The target is an AraC family ligand binding domain-containing protein from Alphaproteobacteria: MSAIRRVRSSERVFSQIGGPPGTITVSRDVSTKESQSFGVSVGLFENCDMEWTVLYDEYMYILEGTLSLETREGTFDLEPGDGIWLPDGTWMVYRAEFARAVIVVEPVNWREIHGYE
The starting binder, a nanobody numbered by simple count along the chain, is: EVQLQASGGGLVQAGGSLRLSCAASGRTSNTNAMAWFRQAPGKEREFVTAIHWFMGLTSYTDSVKGRFTISRDNAKNTVYLEMNSLKPEDTAVYYCATSLRNAPPEYYQEEEYDYWGQGTQVTVSS

Predicted starting complex, target first:
């Protein structure tokens, strides 16, 4: 039985997962250490232009700034308070001058499922 | 067009180490994955390892797991292959390759790679 764990904003440590150009950095609030289902991170997108196809279901909720997602269904400009559902296999390009977002992925162990380290 | 320059090969005794480098130049903005393949004399070229630009995801063929490590310098469009505990069966020409596709990084087949370097020889003596 996992214990309830609060994550203080001031305790987050961000690690780079994307760029150049710019950076995409994340701090993981809920990982495989806490969850057997979904994972939750806070992401910082700074001057980024990153192409990616997700290997998991993803939901993003914008806390600050503006995030633009180019997809095959069109480009979605997201402002604070906006959310977006990105099903497994969705191709996109993340673009932002600056954005902060909550990122939810499922399954949390997608790396293990795909045989990655 | 992307140009790939592989370097760092050489002759080493079994149990030794080598570090290969693959520098990419030209139109590199769409590079999504870089990989190493190798070809031993009289054999087909085989996948060794790959790294995806986003998140630094890596995969390895079973025979090199725990001995080889791929890494990428985010700023220099360069990948490295650290080869430790080398065995005579690792003797081959090592080729680096890059994919411009945004597909998932399960790139085990040569057809998924758009540009290839000329290769660098690795010889492991017993």
């Amino acid at each position: 039985m996992s214990a309830i764990r609060r994550v203080r904003s001031s305790e987050r440590v961000f690690s780079q997962i994307g760029g150049p150009p710019g950076t995409i950095t994340v701090s993981r609030d809920v990982s495989t250490k806490e969850s057997q289902s979904f994972g939750v991170s806070v992401g910082l997108f700074e001057n980024c232009d990153m192409e990616w196809t997700v290997l998991y279901d993803e939901y993003m909720y914008i806390l600050e700034g503006t995030l633009s997602l180019e997809t095959r269904e069109g480009t979605f400009d997201l402002e604070p308070g906006d959310g977006i559902w990105l099903p497994d296999g969705t191709w996109m390009v993340y673009r932002a001058e600056f954005a902060r977002a909550v990122i939810v992925v499922e399954p949390v162990n997608w790396r293990e499922i795909h045989g990655y380290e | 067009e992307v140009q790939l320059q592989a370097s760092g090969g050489g002759l080493v005794q079994a149990g030794g180490s080598l570090r290969l480098s693959c520098a990419a130049s030209g139109r590199t903005s769409n590079t999504n994955a870089m990989a190493w393949f190798r070809q031993a004399p009289g054999k087909e070229r085989e996948f060794v390892t790959a790294i995806h630009w986003f998140m630094g995801l890596t995969s390895y063929t079973d025979s090199v797991k725990g001995r080889f490590t791929i890494s990428r310098d985010n700023a220099k469009n360069t990948v490295y292959l650290e080869m430790n505990s080398l065995k005579p069966e690792d003797t081959a020409v090592y080729y680096c390759a890059t994919s411009l596709r945004n597909a998932p990084p399960e790139y085990y087949q040569e057809e998924e790679y758009d540009y290839w370097g000329q290769g660098t020889q690795v010889t492991v003596s017993s």
Every structure and every verdict on binding here comes from computation; nothing has been measured in the lab.

The interaction made by the F54W/P105L mutant is predicted to lose strength against the current lead, which at this point is the starting design. F54 sits in CDR2 and, before the change, lies against I17, G18, M50 and W52 on the target's strands. P105, in CDR3, only grazes the target's Y116. With both changes made, the model can't settle either new side chain in a reliable position. Tryptophan is bulkier than phenylalanine, so it may be too large for this spot, but P105L changes at the same time and could share the blame. The starting design stays the lead.

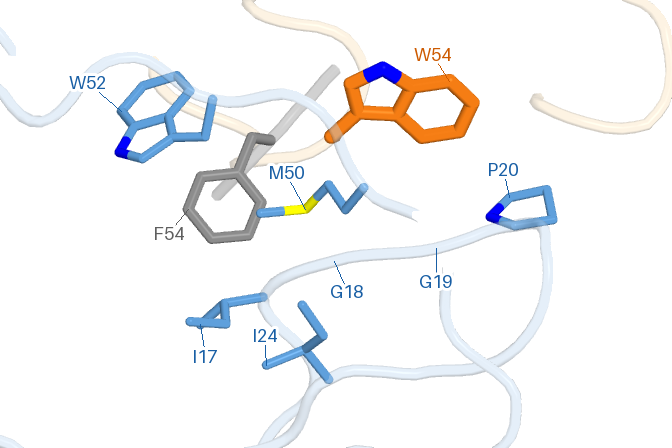
Close-up of F54W, with the old side chain in gray, the new one in orange and target residues I17, G18, G19, P20, I24, M50 and W52 in blue. These views use one predicted model apiece and draw its polar contacts as dashes; the text goes by what most predictions agree on, which may be fewer bonds.

L57H/E106Q in the binder is predicted to weaken binding to the target, and by a large margin. L57 is a CDR2 residue whose greasy side chain rests on the target's W52, W110, R111 and Y116. E106, in CDR3, has no lasting contact with the target to lose. Neither H57 nor Q106 gets a dependable placement in the model. Histidine is more polar than leucine, which probably suits this largely aromatic surface less well. The pair was not split, so the share due to each change is unknown. The lead is unchanged.

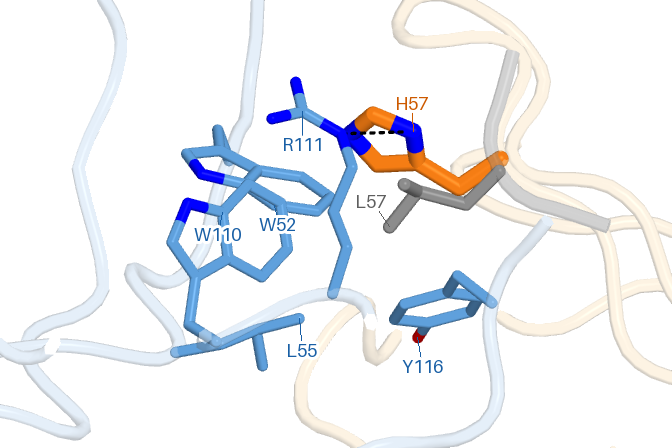
Close-up of L57H, with target residues W52, L55, W110, R111 and Y116.

For the L57I/N102I mutant, the predicted change in affinity is a loss. L57 is again the CDR2 residue covering W52, W110, R111 and Y116. N102, in CDR3, hydrogen-bonds to the target's E51 and also lies against it. The model is unsure where either isoleucine goes, so none of these contacts can be counted on. At 102, a likely cost is polarity: isoleucine's side chain can't hydrogen-bond to the charged E51. At 57, isoleucine is as greasy as leucine and differs only in shape, so the contacts say little about its part. The starting design remains the lead.

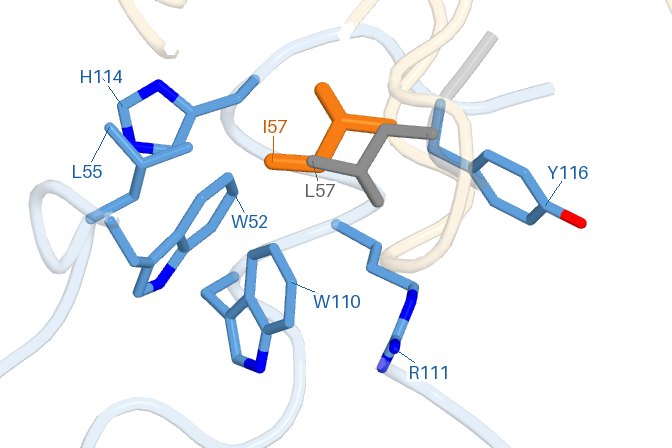
Close-up of L57I, with target residues W52, L55, W110, R111, H114 and Y116.

In the P104I/P105W mutant, recognition of the target is predicted to stay about as it was. Both positions are in CDR3. P104 starts out against the target's L55, and P105 just brushes Y116. After the changes, the backbone of I104 hydrogen-bonds to Y116, and W105 lies over T53 and L55. Elsewhere, the CDR2 residue S59 lets go of Y116. The large, aromatic tryptophan does find a surface to cover, but the gains and the loss seem roughly to cancel. With no clear advantage, the mutant isn't carried forward.

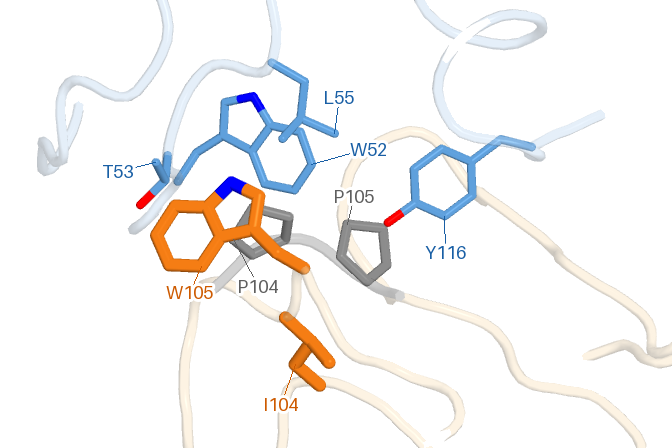
Close-up of P104I and P105W, with target residues W52, T53, L55 and Y116.

The interaction made by the W53L/N102V mutant is predicted to lose strength against the current lead. W53, in CDR2, has only a glancing contact with the target's I17. N102 is the CDR3 residue that hydrogen-bonds to E51. Neither L53 nor V102 is placed with any certainty. As with isoleucine at 102, valine gives up the polar group that can bond to E51, and this is the likelier source of the drop, since W53 had little contact to give up. The two changes were made together, though, so that stays an inference. The lead doesn't move.

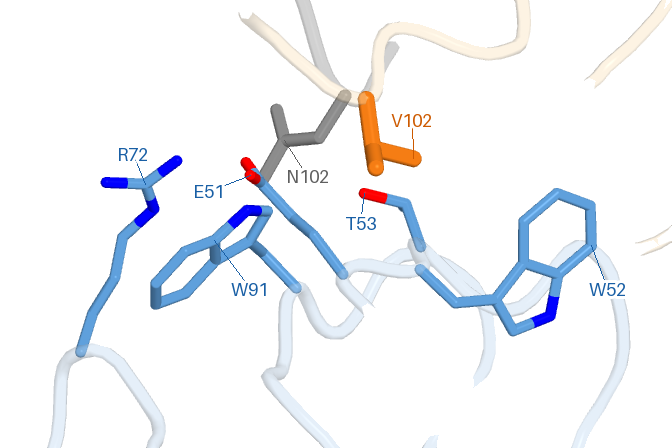
Close-up of N102V, with target residues E51, W52, T53, R72 and W91.

N102S/P105R in the binder is predicted to strengthen binding to the target, and by a large margin. Both changes are in CDR3. In place of N102's bond to E51, the side chain of S102 hydrogen-bonds to T53, to both its side chain and its backbone, while resting on E51 and W52. P105 barely met the target, whereas R105 lies against L55 and H114 and forms a salt bridge with D88. Nearby, the side chain of the binder's Y107 picks up a hydrogen bond to the backbone of H114. Arginine's positive charge is a natural match for the acidic D88, which probably helps, though the two changes were not tested apart. This mutant becomes the current lead, so S102 and R105 are carried into what follows.

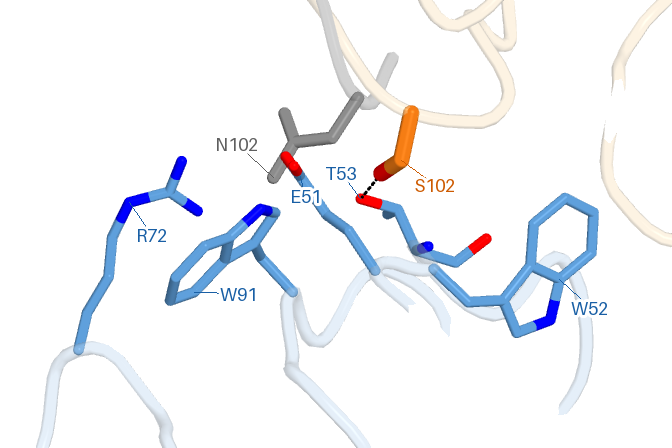
Close-up of N102S, with target residues E51, W52, T53, R72 and W91.

For the N32R/F54Y mutant, the predicted change in affinity is a loss. N32, in CDR1, hardly meets the target's E51, while R32 lies on it and forms a salt bridge. In CDR2, F54 touches I17, G18, I24, M50 and W52 in the lead, but Y54 keeps only M50. R105 also loses its contact with H114. Tyrosine is phenylalanine plus a polar hydroxyl, and that extra group may sit poorly in this mostly greasy patch. Whatever the new salt bridge adds, it doesn't make up the difference in the prediction. The N102S/P105R mutant is still the lead.

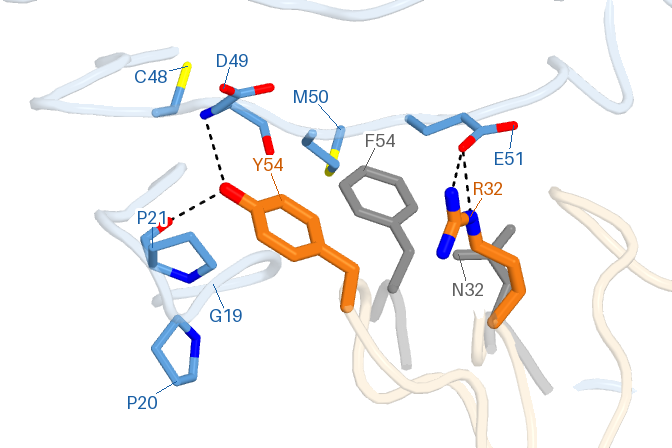
Close-up of F54Y and N32R, with target residues G19, P20, P21, C48, D49, M50 and E51.

In the F54Y/L57F mutant, recognition of the target is predicted to be much poorer. Both changes are in CDR2. F54 covers the patch from I17 to W52, and L57 covers W52, W110, R111 and Y116. Neither Y54 nor F57 has a position the model trusts. Phenylalanine is larger than leucine, so it may crowd position 57, even though its aromatic ring might look like a good partner for W110 and Y116. F54Y could be adding to the drop, as it also appears in the previous losing mutant. The lead stays.

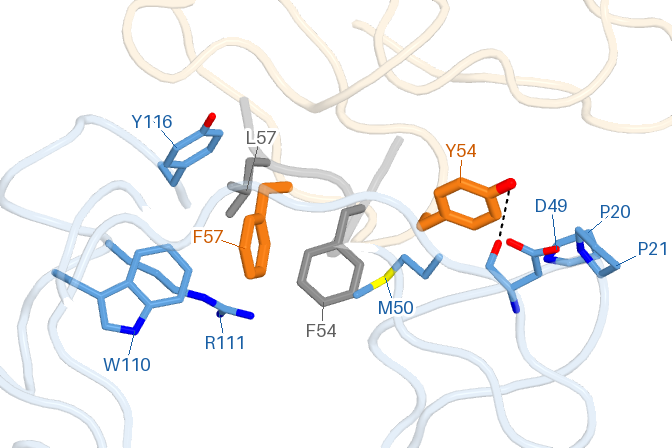
Close-up of F54Y and L57F, with target residues P20, P21, D49, M50, W110, R111 and Y116.

The interaction made by the F54P/R105G mutant is predicted to lose strength against the current lead. In CDR2, P54 gains a backbone-to-backbone hydrogen bond with the target's G18 but, of F54's packing partners, keeps only M50. In CDR3, G105 has no lasting contact, so the salt bridge with D88 and the packing on L55 and H114 are gone. The neighbours shift too: M55 trades I17 and W110 for M50, and A103 moves onto T53. Glycine has no charged side chain to offer D88, which is a likely part of the cost, alongside whatever F54P contributes. The lead is kept.

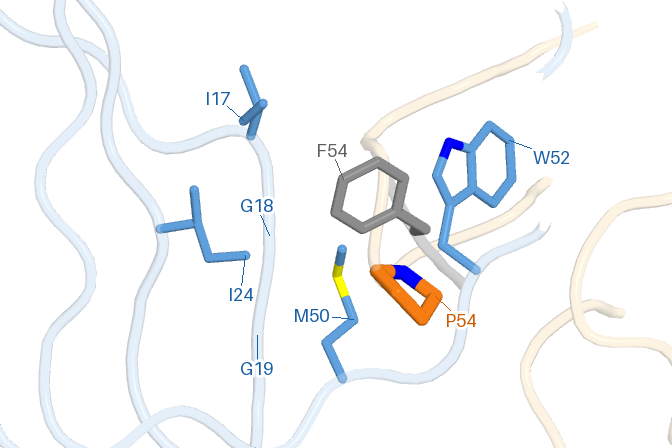
Close-up of F54P, with target residues I17, G18, G19, I24, M50 and W52.

M55A/S59D in the binder is predicted to weaken binding to the target, and by a large margin. Both residues belong to CDR2. M55 pairs with I17 through a backbone-to-backbone hydrogen bond, and its side chain lies on I17 and W110. S59 rests on Y116, and its side chain hydrogen-bonds to the backbone of G115. The model has no firm position for A55 or D59. Alanine is much smaller than methionine and probably can't fill the same space against I17 and W110. The aspartate may matter as well, and this mutant can't tell the two apart. The lead is unchanged.

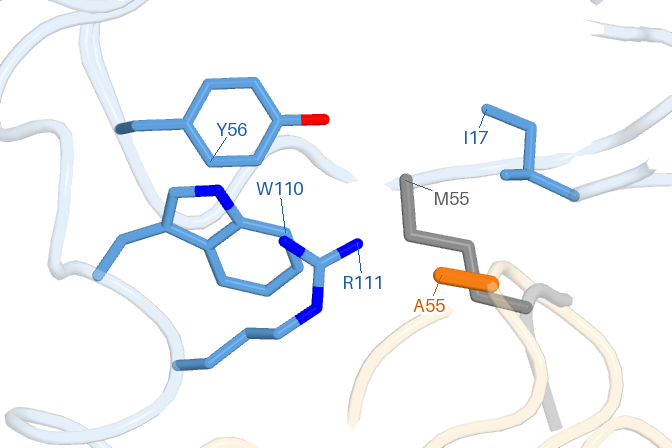
Close-up of M55A, with target residues I17, Y56, W110 and R111.

For the S102G/R105P mutant, the predicted change in affinity is a large loss. This undoes the arginine in CDR3 and strips the side chain from 102. G102 only skims E51, W52 and T53, with no hydrogen bond to T53. P105 skims L55 and no longer reaches D88 or H114. Y107 also drops its bond to the backbone of H114. The simplest reading is that polar and charged groups have gone from a place that was using them, though the loss can't be divided between the two positions. S102 and R105 stay in the lead.

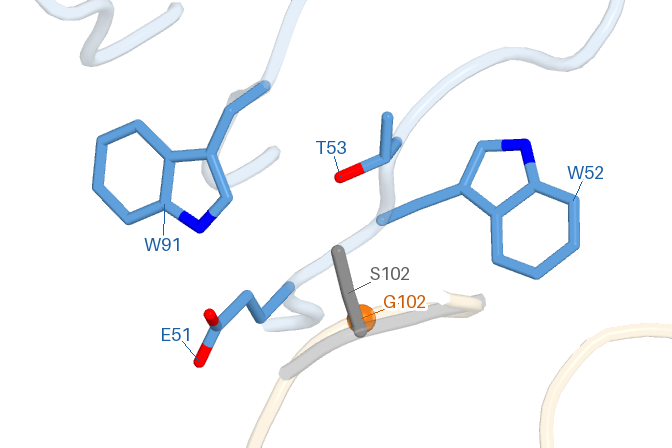
Close-up of S102G, with target residues E51, W52, T53 and W91.

In the P104I/Y107P mutant, recognition of the target is predicted to be better, by a clear but not a large step. Both changes are in CDR3. P104 hardly touches Y116 in the lead, while the backbone of I104 hydrogen-bonds to it. Y107 gives up its side-chain bonds to the backbone of H114 and G115 and its packing on H114, and P107 keeps only the contact with Y116. Around them, A103 settles on T53 and L55, and the backbone of R105 bonds to H114. The new contacts may outweigh the lost ones, but nothing here shows which change matters more. This mutant is the new current lead, so I104 and P107 join S102 and R105.

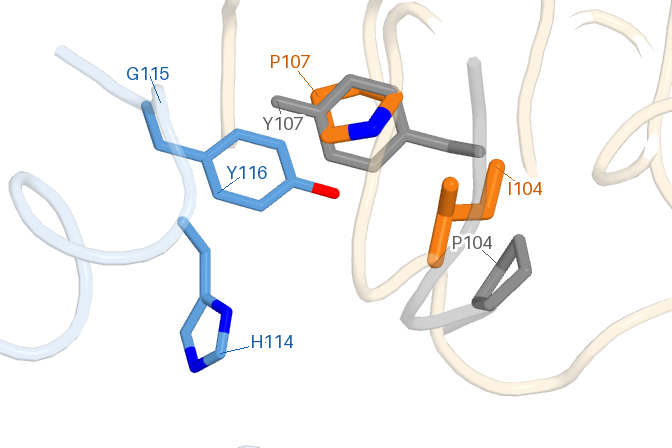
Close-up of Y107P and P104I, with target residues H114, G115 and Y116.

The interaction made by the L57W/P107N mutant is predicted to lose much of its strength against the current lead. L57, in CDR2, lies on W110, R111 and Y116, and P107, in CDR3, lies on Y116. The model can't place W57 or N107 reliably. Tryptophan is far bulkier than leucine, so crowding at 57 is a fair guess. Asparagine is also more polar than the proline it replaces beside Y116, and the two effects can't be separated. The lead stays.

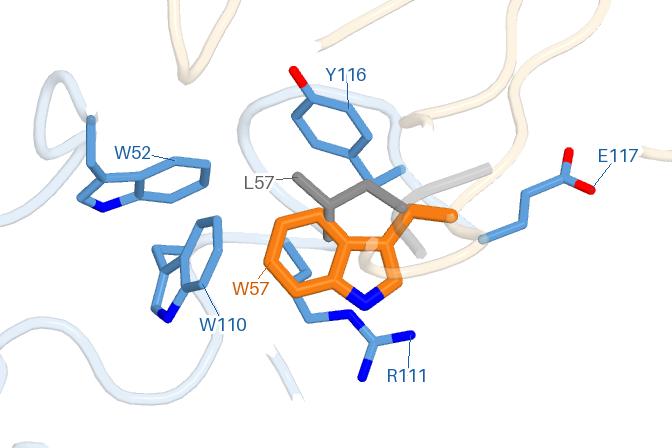
Close-up of L57W, with target residues W52, W110, R111, Y116 and E117.

F54A/A103L in the binder is predicted to leave binding to the target about as it is. In CDR2, A54 keeps only W52 out of the five target residues F54 touches. In CDR3, L103 stays on T53 and L55 but leaves W52. S102 also loses its packing on E51 and W52 and its bond to the backbone of T53. With so many contacts gone, a drop might be expected, and the contacts don't explain why none is predicted. The mutant offers no advantage, so the lead is kept.

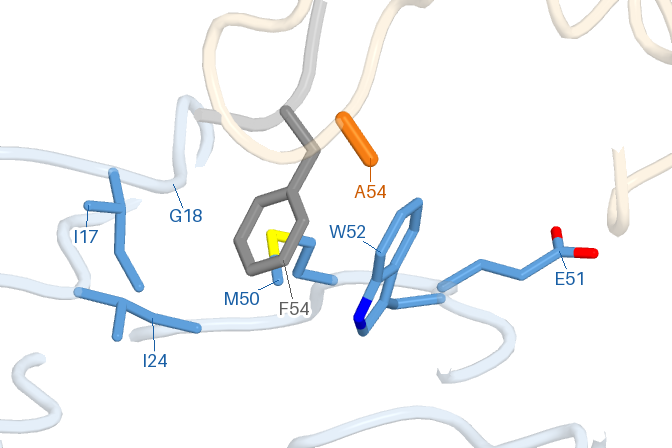
Close-up of F54A, with target residues I17, G18, I24, M50, E51 and W52.

For the M55L/A103Q mutant, the predicted change in affinity is a loss. In CDR2, L55 keeps everything M55 has, namely the backbone pairing with I17 and the packing on I17, W52 and W110, and its backbone adds a hydrogen bond to R111. In CDR3, Q103 keeps A103's contacts with W52, T53 and L55, and its side chain adds a bond to the backbone of V54. The one listed loss is S102's bond to the backbone of T53. That seems thin cover for the result, so the contacts don't really explain it. The lead holds.

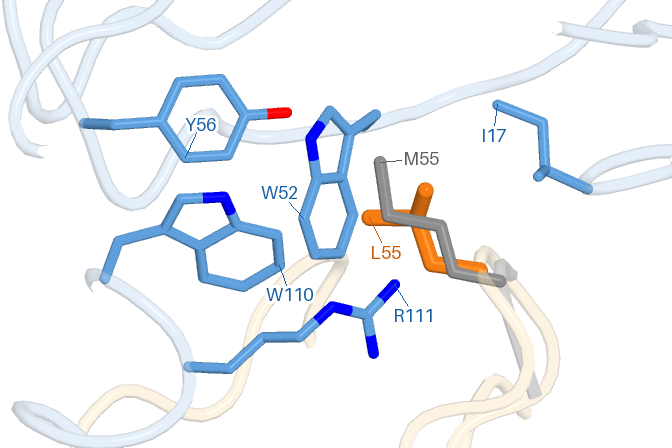
Close-up of M55L, with target residues I17, W52, Y56, W110 and R111.

The best design overall is therefore the P104I/Y107P mutant, which carries N102S, P104I, P105R and Y107P together and is predicted to bind far better than the starting nanobody: EVQLQASGGGLVQAGGSLRLSCAASGRTSNTNAMAWFRQAPGKEREFVTAIHWFMGLTSYTDSVKGRFTISRDNAKNTVYLEMNSLKPEDTAVYYCATSLRSAIREPYQEEEYDYWGQGTQVTVSS

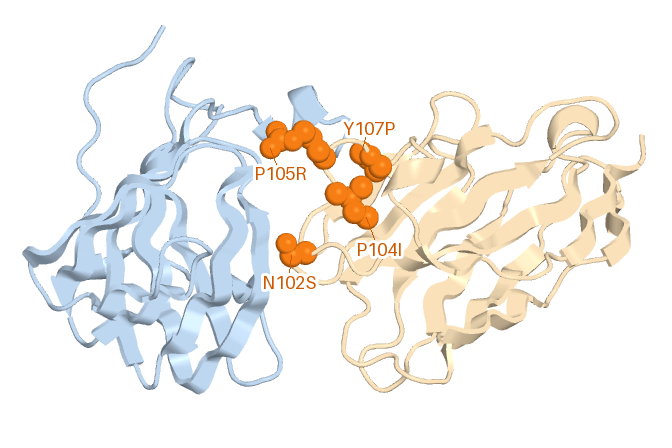
The whole final complex, with the target in pale blue, the binder in pale orange and the side chains that differ from the start as orange spheres.

What this target wants, as far as the predictions go, is a greasy CDR2 beside a more polar CDR3. In CDR2, they favor keeping leucine at 57, against W110, R111 and Y116: histidine, isoleucine, phenylalanine and tryptophan all come in losing mutants, though each has a partner change. They also favor methionine at 55, over I17, W52 and W110, with the same caveat for alanine and leucine. Position 54 is less clear. Tryptophan, tyrosine and proline appear only in losing mutants, yet alanine appears in one that holds level, so phenylalanine's many contacts may matter less than they seem to.

In CDR3, the predictions favor a small polar side chain at 102 that can hydrogen-bond to T53; isoleucine, valine and glycine there all go with losses. At 105 they favor arginine, whose positive charge can meet D88, and replacing it with glycine or proline goes with losses. Isoleucine at 104 and proline at 107 come with a gain as a pair, and isoleucine at 104 also sits in a mutant that holds level. The things to avoid are extra bulk or polarity at 57, a shortened side chain at 55, and the loss of hydrogen bonding at 102 or of charge at 105. Nearly all of these changes were made in pairs, so each lesson is a lead to test one change at a time.